Nanobody design against a nematode Rho-GAP domain

The site on this Rho-GAP domain-containing protein from Rhabditida posed a problem of mixed chemistry. Its helices and loops placed valines, leucines and aromatic rings among asparagines and basic side chains. A binder had to cover the nonpolar surface without stranding polar groups that would otherwise bond with water.

Target sequence: MHASVLLKTFLRSLGEPVTTNALYPDLVALADVPKPGKTEAIKLIVQKLPRENYQLLKTVIKFLTKVADHSKINLMSANNLSVVFGPNLTWPTDQQVPVSQLNNLNHFCYKLIVDFEKIFEQ

Starting nanobody (VHH, 116 residues): EVQLVESGGGLVQAGGSLRLSCAASGSISSFLSAGWYRQAPGKQRVVVASIIILFPPRYSNSVKGRFTISRDNAKNTVYLQMNSLKPEDTAVYYCWLARGVDDFYWGQGTQVTVSS

Predicted complex (target, then binder):
């Protein structure tokens, strides 16, 4: 509870998303990447982040993997966490989210959680 | 399966208010994300307000300060209070509920028309 409250407040307090405004078009374009290559595409995109943003994102997602590992107790699976945290990791500068992008951004978060080791290793 | 029916739309003068309701056919307590989007004639479908657990509500810049989203789990309903309405708010308004990736439920829409 305490760690999640601090994380929630911090993520919303950023002047731009942790994933940066510059990468938002790349994240939108993930919708066009075929399913077999999507995890690798995500890995390449997050590697473009400034070092500080990359480490922060990695830390946030690692925490979410631990929450998801206890989903039978806390009822917060990776699937559920993605609709909670996906919109809070990335958003457009004008706050005008096309409906077509809602689920795509949640899928990005989902993949970060379920493929954490592949995405954030080396 | 949950079905969503929007109501509360209509014709209103600029400066007026409307309260939209999105009634669900079943319990909404398991849904972690709810929101409203709109489509004006010739425009793309854009989110105007969302309410996600653990986070404060979020609004598009065009409606921030004028619209308020809320949810009432006891009544299985999501609301959009729309104040200080402008002709630019004329659109069909739709609600959604979500509890997971690819687990979204959408309403059929309610028309809001704001006359000058």
């Amino acid at each position: 509870m305490h760690a999640s409250v601090l994380l929630k407040t911090f993520l919303r307090s950023l002047g731009e998303p942790v994933t940066t405004n510059a990468l938002y078009p790349d994240l939108v374009a993930l919708a066009d990447v075929p399913k077999p290559g999507k995890t690798e595409a995500i890995k390449l995109i997050v590697q473009k982040l400034p070092r500080e943003n990359y480490q922060l994102l990695k830390t946030v997602i690692k925490f979410l993997t631990k929450v998801a590992d206890h989903s039978k107790i806390n009822l917060m699976s990776a699937n559920n966490l993605s609709v909670v945290f996906g919109p809070n990791l990335t958003w457009p500068t004008d706050q005008q989210v096309p409906v077509s992008q809602l689920n795509n951004l949640n899928h990005f978060c989902y993949k970060l959680i379920v493929d954490f080791e592949k995405i954030f290793e080396q | 399966e949950v079905q969503l029916v929007e109501s509360g739309g209509g014709l209103v003068q600029a400066g007026g208010s409307l309260r939209l309701s999105c009634a669900a056919s079943g319990s909404i307590s398991s849904f972690l994300s709810a929101g409203w989007y709109r489509q004006a004639p010739g425009k793309q479908r854009v989110v105007v307000a969302s309410i996600i657990i653990l986070f404060p509500p979020r609004y598009s810049n065009s409606v921030k300060g004028r619209f308020t989203i809320s949810r009432d789990n006891a009544k299985n309903t999501v609301y959009l209070q729309m104040n200080s309405l402008k002709p630019e708010d004329t659109a069909v308004y739709y609600c959604w509920l979500a509890r997971g990736v690819d687990d979204f439920y959408w309403g059929q829409g309610t028309q809001v028309t704001v006359s000058s």

Residues are numbered sequentially along each chain, not by an antibody scheme. All structures and outcomes here were computed, and none was measured in the laboratory. Each design mutated the binder's current lead, initially the starting nanobody, and was compared with it.

The first design carried R99Q in CDR3 and came out behind in the prediction. Arginine had hydrogen-bonded to target N80 through its backbone, and glutamine did the same, while binder R58 gained a bond to target N88. The mutation removed a positive charge and shortened the side chain, but the contacts did not explain the decline.

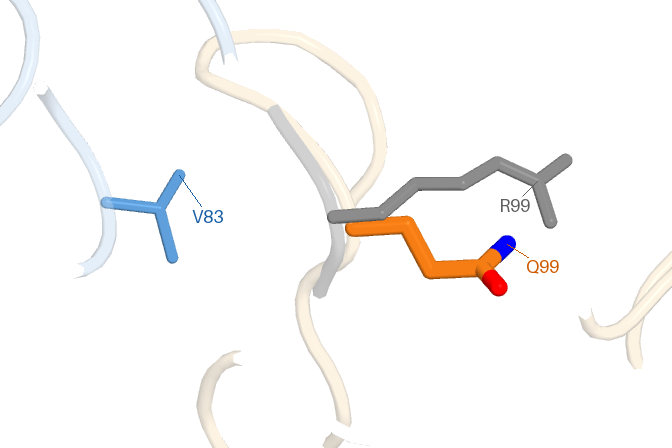
R99Q near target V83, with the old side chain in gray, the new one in orange and target residues in blue. Here and below, any dashes link polar atoms that lie close in one sampled model; the text follows the consensus of the predictions, so the two can differ.

F55Q in CDR2 and A98Y in CDR3 together were predicted to impair binding severely. The model could no longer place the nanobody with confidence. Binder F55 had rested against target K8, R12, V84, F85 and N88, whereas A98 had only grazed target V83. Losing the phenyl ring or crowding a tyrosine into alanine's space could each have been responsible.

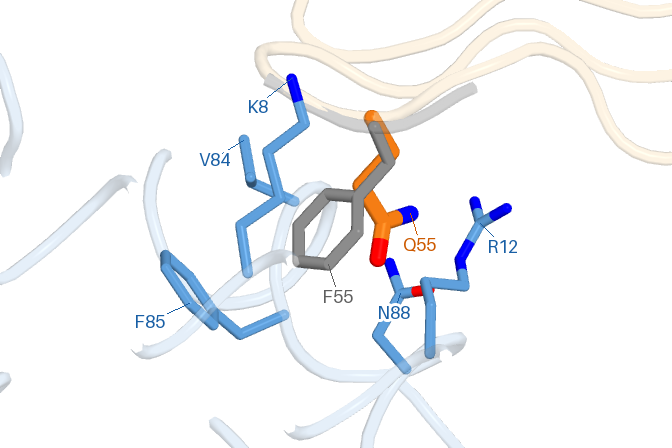
F55Q laid onto the earlier design's pose, with target K8, R12, V84, F85 and N88.

The design combining R58Y in CDR2 with D102Y in CDR3 was inferior by the score. Binder R58 had lain against target W91 and R12, despite sharing the latter's charge, and had bonded to the backbone of target P87. Tyrosine kept no steady contact there. Binder Y102 traded aspartate's hydrogen bond to target H107 for nonpolar contact with H107 and Y110 and a backbone bond to N79. The cost could not be assigned to either mutation.

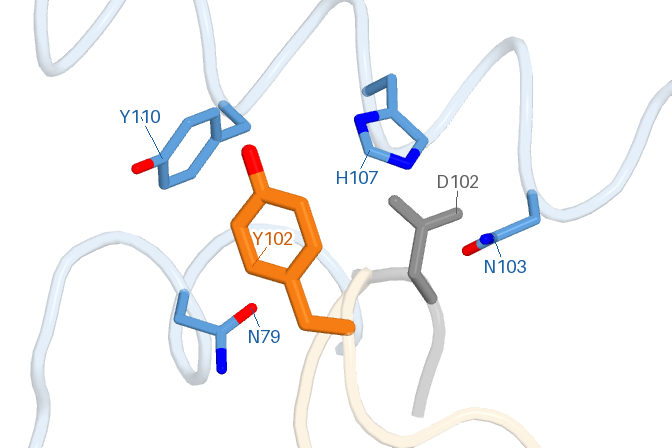
D102Y with target N79, N103, H107 and Y110.

F55E alone left predicted affinity about the same. Glutamate gave up the ring's contact with target V84 and F85, but formed salt bridges with K8 and R12 and a hydrogen bond to N88. Nearby, binder I53 left target V84 and bonded to K8 through its backbone. Charge pairing apparently made up for the lost nonpolar contact at this boundary between basic and hydrophobic surface. With no clear gain, the lead kept phenylalanine.

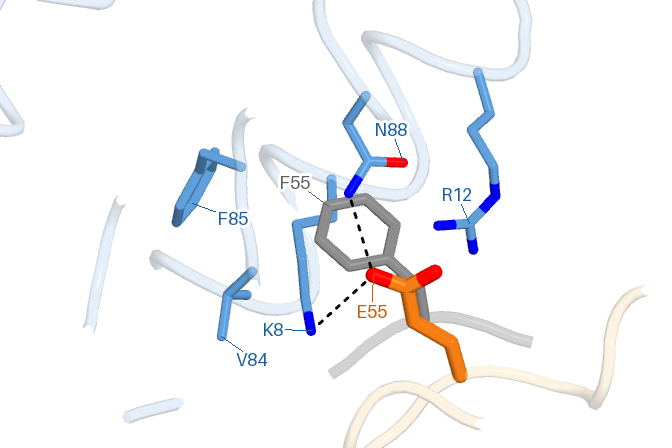
F55E with target K8, R12, V84, F85 and N88.

With R99L, predicted affinity was lower. Leucine only brushed target N79 and N80, and the backbone bond to N80 disappeared. Binder L32 also lost contact with target M76 and V84, which suggested that the loops had shifted. Since glutamine had kept the bond and still fallen behind, that bond was unlikely to be all that arginine contributed.

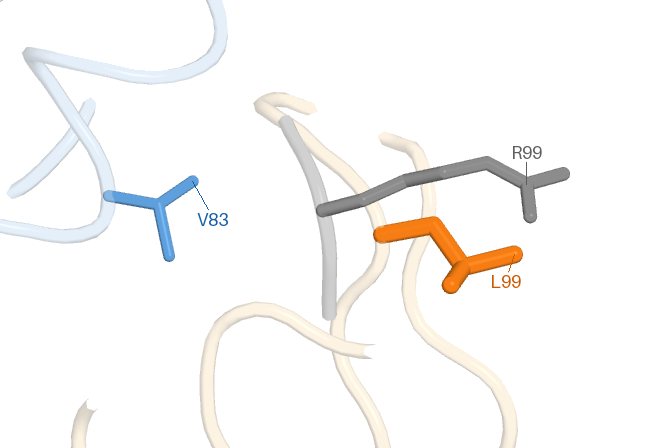
R99L near target V83.

P56L in CDR2, paired with V101F in CDR3, came out far behind in the prediction. Proline's backbone bond to target R12 gave way to a glancing contact. Binder F101 kept valine's contacts with target N106, H107 and Y110 and added others at N79 and N103, but binder F55 lost target F85 and D102 lost its bond to H107. Proline may have held CDR2 in shape, or phenylalanine may have been too bulky.

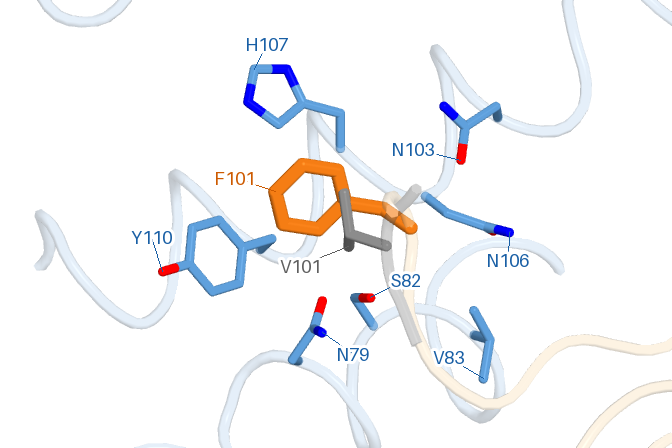
V101F with target N79, S82, V83, N103, N106, H107 and Y110.

S33N in CDR1 and L54W in CDR2 were together predicted to improve binding. Both original residues had made only faint contact. Asparagine reached far enough to lie against target V83 and hydrogen-bond to its backbone. Tryptophan spread over target K8, M76, V84 and F85, a largely nonpolar surface suited to a broad ring, and its backbone bonded to K8. These gains seemed to outweigh the loss of backbone bonds from framework R45 and V47 to target V99 and V97. The pair was carried forward in the new lead.

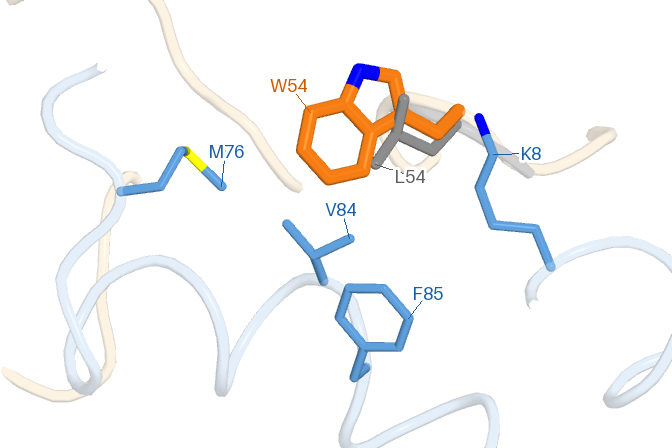
L54W with target K8, M76, V84 and F85.

I52T in CDR2, added to that lead, was superior by the score. Isoleucine had touched target V84 and P87. Threonine gave up P87, kept V84 and formed a hydrogen bond to N88, probably because its methyl and hydroxyl groups matched that junction of nonpolar and polar residues. Binder V47 and S50 also came against target W91, and V46 against Q96. This single mutation joined the lead.

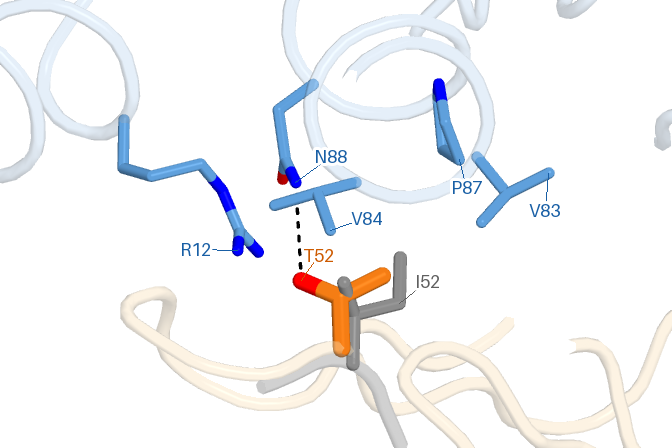
I52T with target R12, V83, V84, P87 and N88.

F55L and R58Y, both in CDR2, were expected to hurt binding greatly. No reliable arrangement of the complex emerged, so there were no new contacts to read. In the lead, binder F55 had covered the patch around target V84 and F85, and R58 had leaned on target W91. R58Y had now appeared in two unfavorable designs, though never alone.

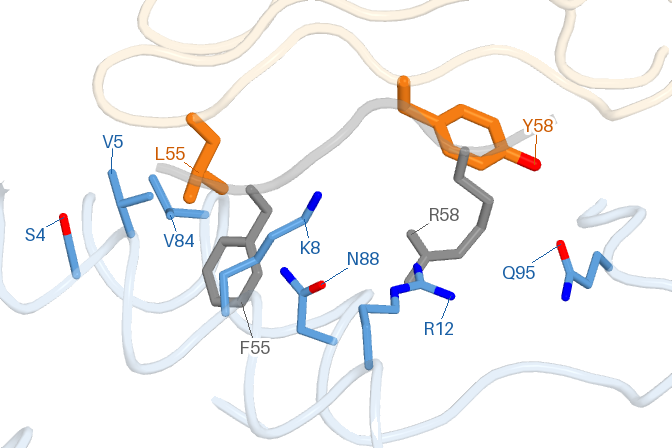
F55L and R58Y with target S4, V5, K8, R12, V84, N88 and Q95.

A design with I53V in CDR2 and W96S and R99M in CDR3 had lower predicted affinity. Binder V53 still touched target V84, and M99 preserved the backbone bond to target N80. Serine, however, did not maintain tryptophan's contact with target L102, and binder V47 and S50 drew away from target W91. Removing the large ring was a plausible cause, but it was confounded with another replacement of R99.

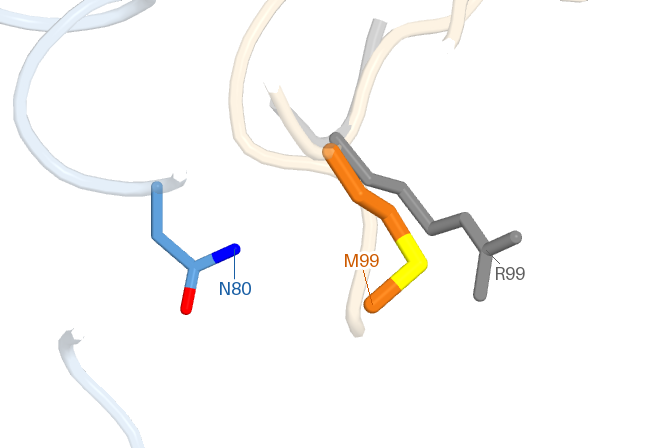
R99M beside target N80.

The combination of A34M in CDR1, Y59T in CDR2 and V101L in CDR3 came out ahead in the prediction. Binder positions 34 and 59 had no steady target contact before or after. Leucine lay against target N79, N106, H107 and Y110 as valine had, keeping a backbone bond to N79 but losing the one to N103. In the framework, Q44 regained target P98, V47 regained V97, and N61 bonded to the backbone of T93. Leucine may have fitted better, or the other two mutations may have acted indirectly. All three passed into the lead.

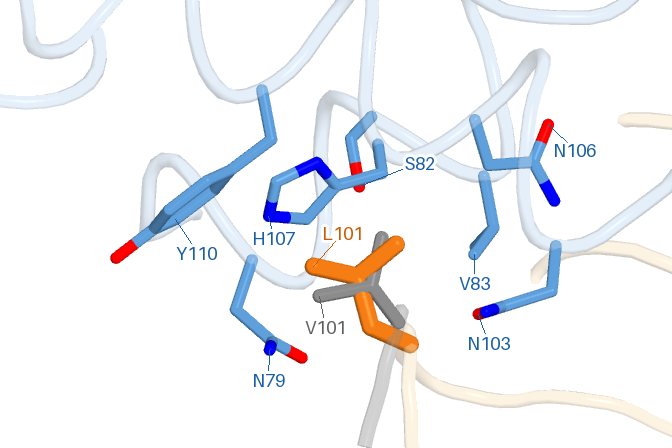
V101L with target N79, S82, V83, N103, N106, H107 and Y110.

N33Y, T52N and W54I together were far inferior by the score. Binder Y33 touched target V83, P87 and W91 but lacked the bond to the V83 backbone. N52 bonded to the backbone of target V84 instead of to N88. Isoleucine reached target K8 and V84 but left M76, L81 and F85, which the lead's tryptophan had covered. Binder L32 and I53 also lost V84, suggesting a broad loosening over the hydrophobic patch.

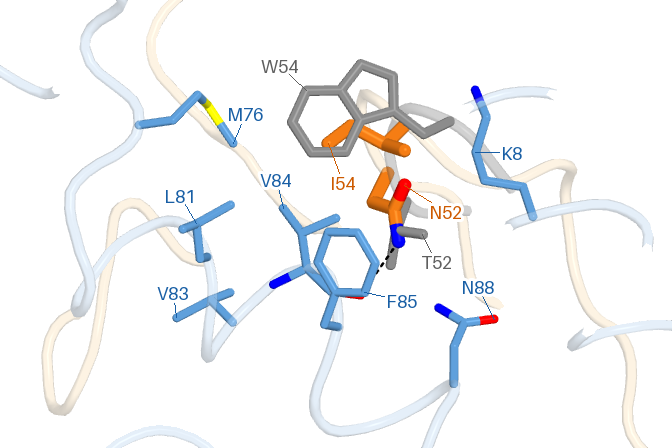
W54I and T52N with target K8, M76, L81, V83, V84, F85 and N88.

N33T with T52N was predicted to impair binding sharply. Binder T33 only skimmed target V83 and V84, with no hydrogen bond, and N52 again exchanged the N88 bond and nonpolar V84 contact for a bond to the V84 backbone. Tryptophan was still present at binder position 54, so a large decline did not require its removal. The precise reach of the polar groups at 33 and 52 probably mattered, although their effects were not separated.

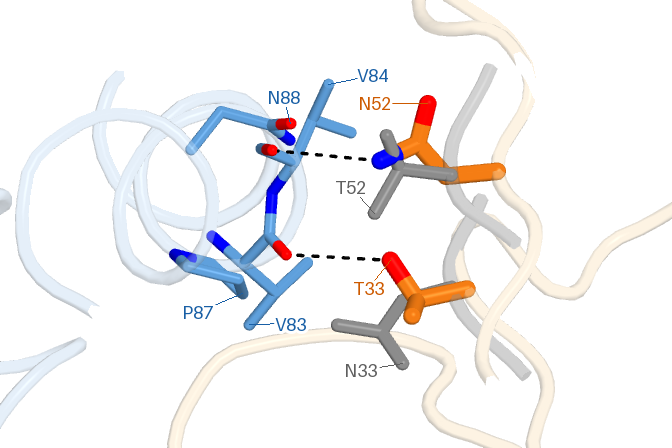
T52N and N33T with target V83, V84, P87 and N88.

F55L, R58H and R99H as a set were expected to hurt binding. Much of the interface survived: binder L55 still met target V84, F85 and N88, H58 lay against W91, and H99 kept the backbone bond to N80. Leucine touched target K8 in place of L11, which the lead's phenylalanine had reached, and binder T52 lost its bond to N88. That bond or the two arginines might have accounted for the drop. Unlike its pairing with R58Y, F55L here still allowed a modelled interface.

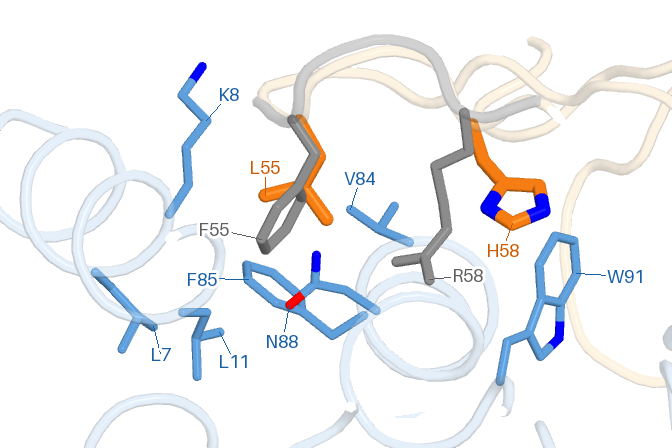
F55L and R58H with target L7, K8, L11, V84, F85, N88 and W91.

I53K in CDR2 made little difference to predicted binding. Isoleucine had rested on target V84, while lysine made only marginal contact with it. Tolerance of so different a side chain suggested that the position was peripheral, with room for a charge to remain in water. The lead retained isoleucine.

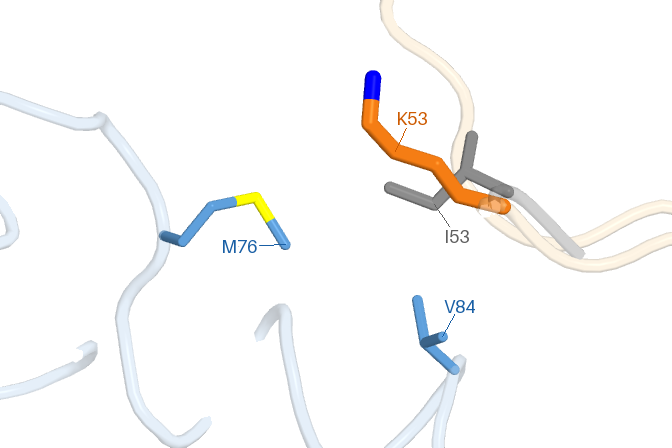
I53K with target M76 and V84.

With S50G, T52E and F55G in CDR2, predicted affinity was much lower. Binder G50 lost target W91, and G55 abandoned L11, V84, F85 and N88 for a faint touch on K8. Binder E52 stayed against target V84 and formed a salt bridge with R12, but had no bond to N88. The new charge pair apparently could not offset these losses, and two glycines may also have made the loop too flexible.

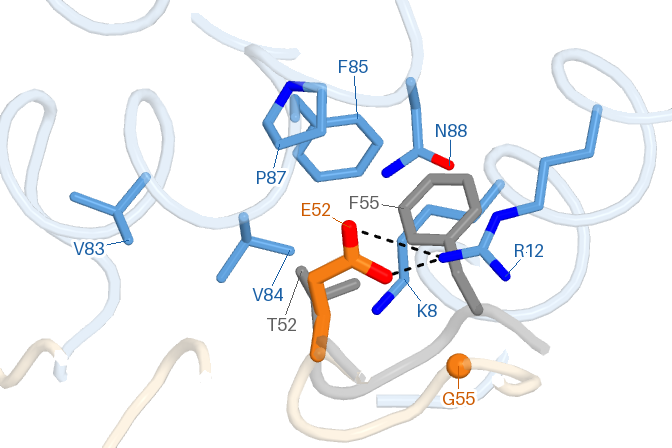
T52E and F55G with target K8, R12, V83, V84, F85, P87 and N88.

The best design overall carried S33N, A34M, I52T, L54W, Y59T and V101L. It came out far ahead of the starting nanobody in the prediction, and its interface was modelled with confidence.

Final sequence: EVQLVESGGGLVQAGGSLRLSCAASGSISSFLNMGWYRQAPGKQRVVVASITIWFPPRTSNSVKGRFTISRDNAKNTVYLQMNSLKPEDTAVYYCWLARGLDDFYWGQGTQVTVSS

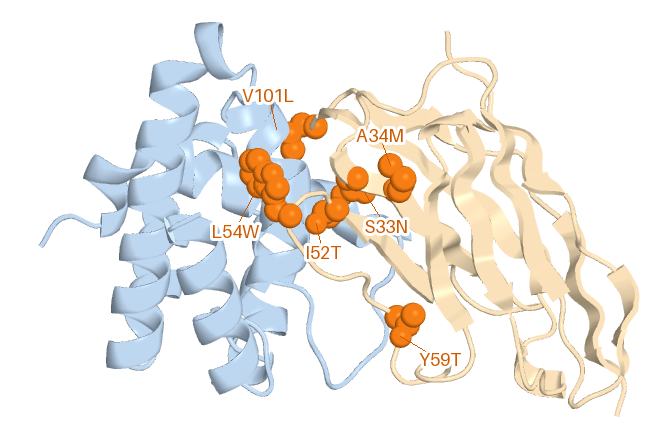
The whole final complex, with the target in pale blue, the binder in pale orange and side chains that differ from the start as orange spheres.

The predictions favored a binder that covered target M76, L81, V84 and F85 with large nonpolar side chains and placed short polar ones alongside. Binder W54 and F55 supplied that cover, with help from L32. Glutamate was an even trade at 55 in the starting design, where it paired with target K8 and R12. Threonine at binder 52, touching target V84 and bonding to N88, was the one gain isolated by a single mutation. Asparagine at binder 33, bonding to the target V83 backbone, was favored in company with W54.

Elsewhere, the preferred design set an aliphatic residue, binder L101, against target N79, N106, H107 and Y110. Binder W96 covered target L102, R58 lay against target W91, and framework Y37, R45, V47 and W106 met the stretch from target V97 to L102. Arginine was preferred at binder 99 over glutamine or leucine, for reasons the contacts left unclear, while position 53 tolerated lysine.

The predictions argued against replacing binder R99 and, less directly, against designs containing T52N or R58Y, stripping the rings from 54, 55 or 96 without compensation, or combining P56L with V101F. Those latter cautions came from grouped mutations and did not establish the cost of any one alone.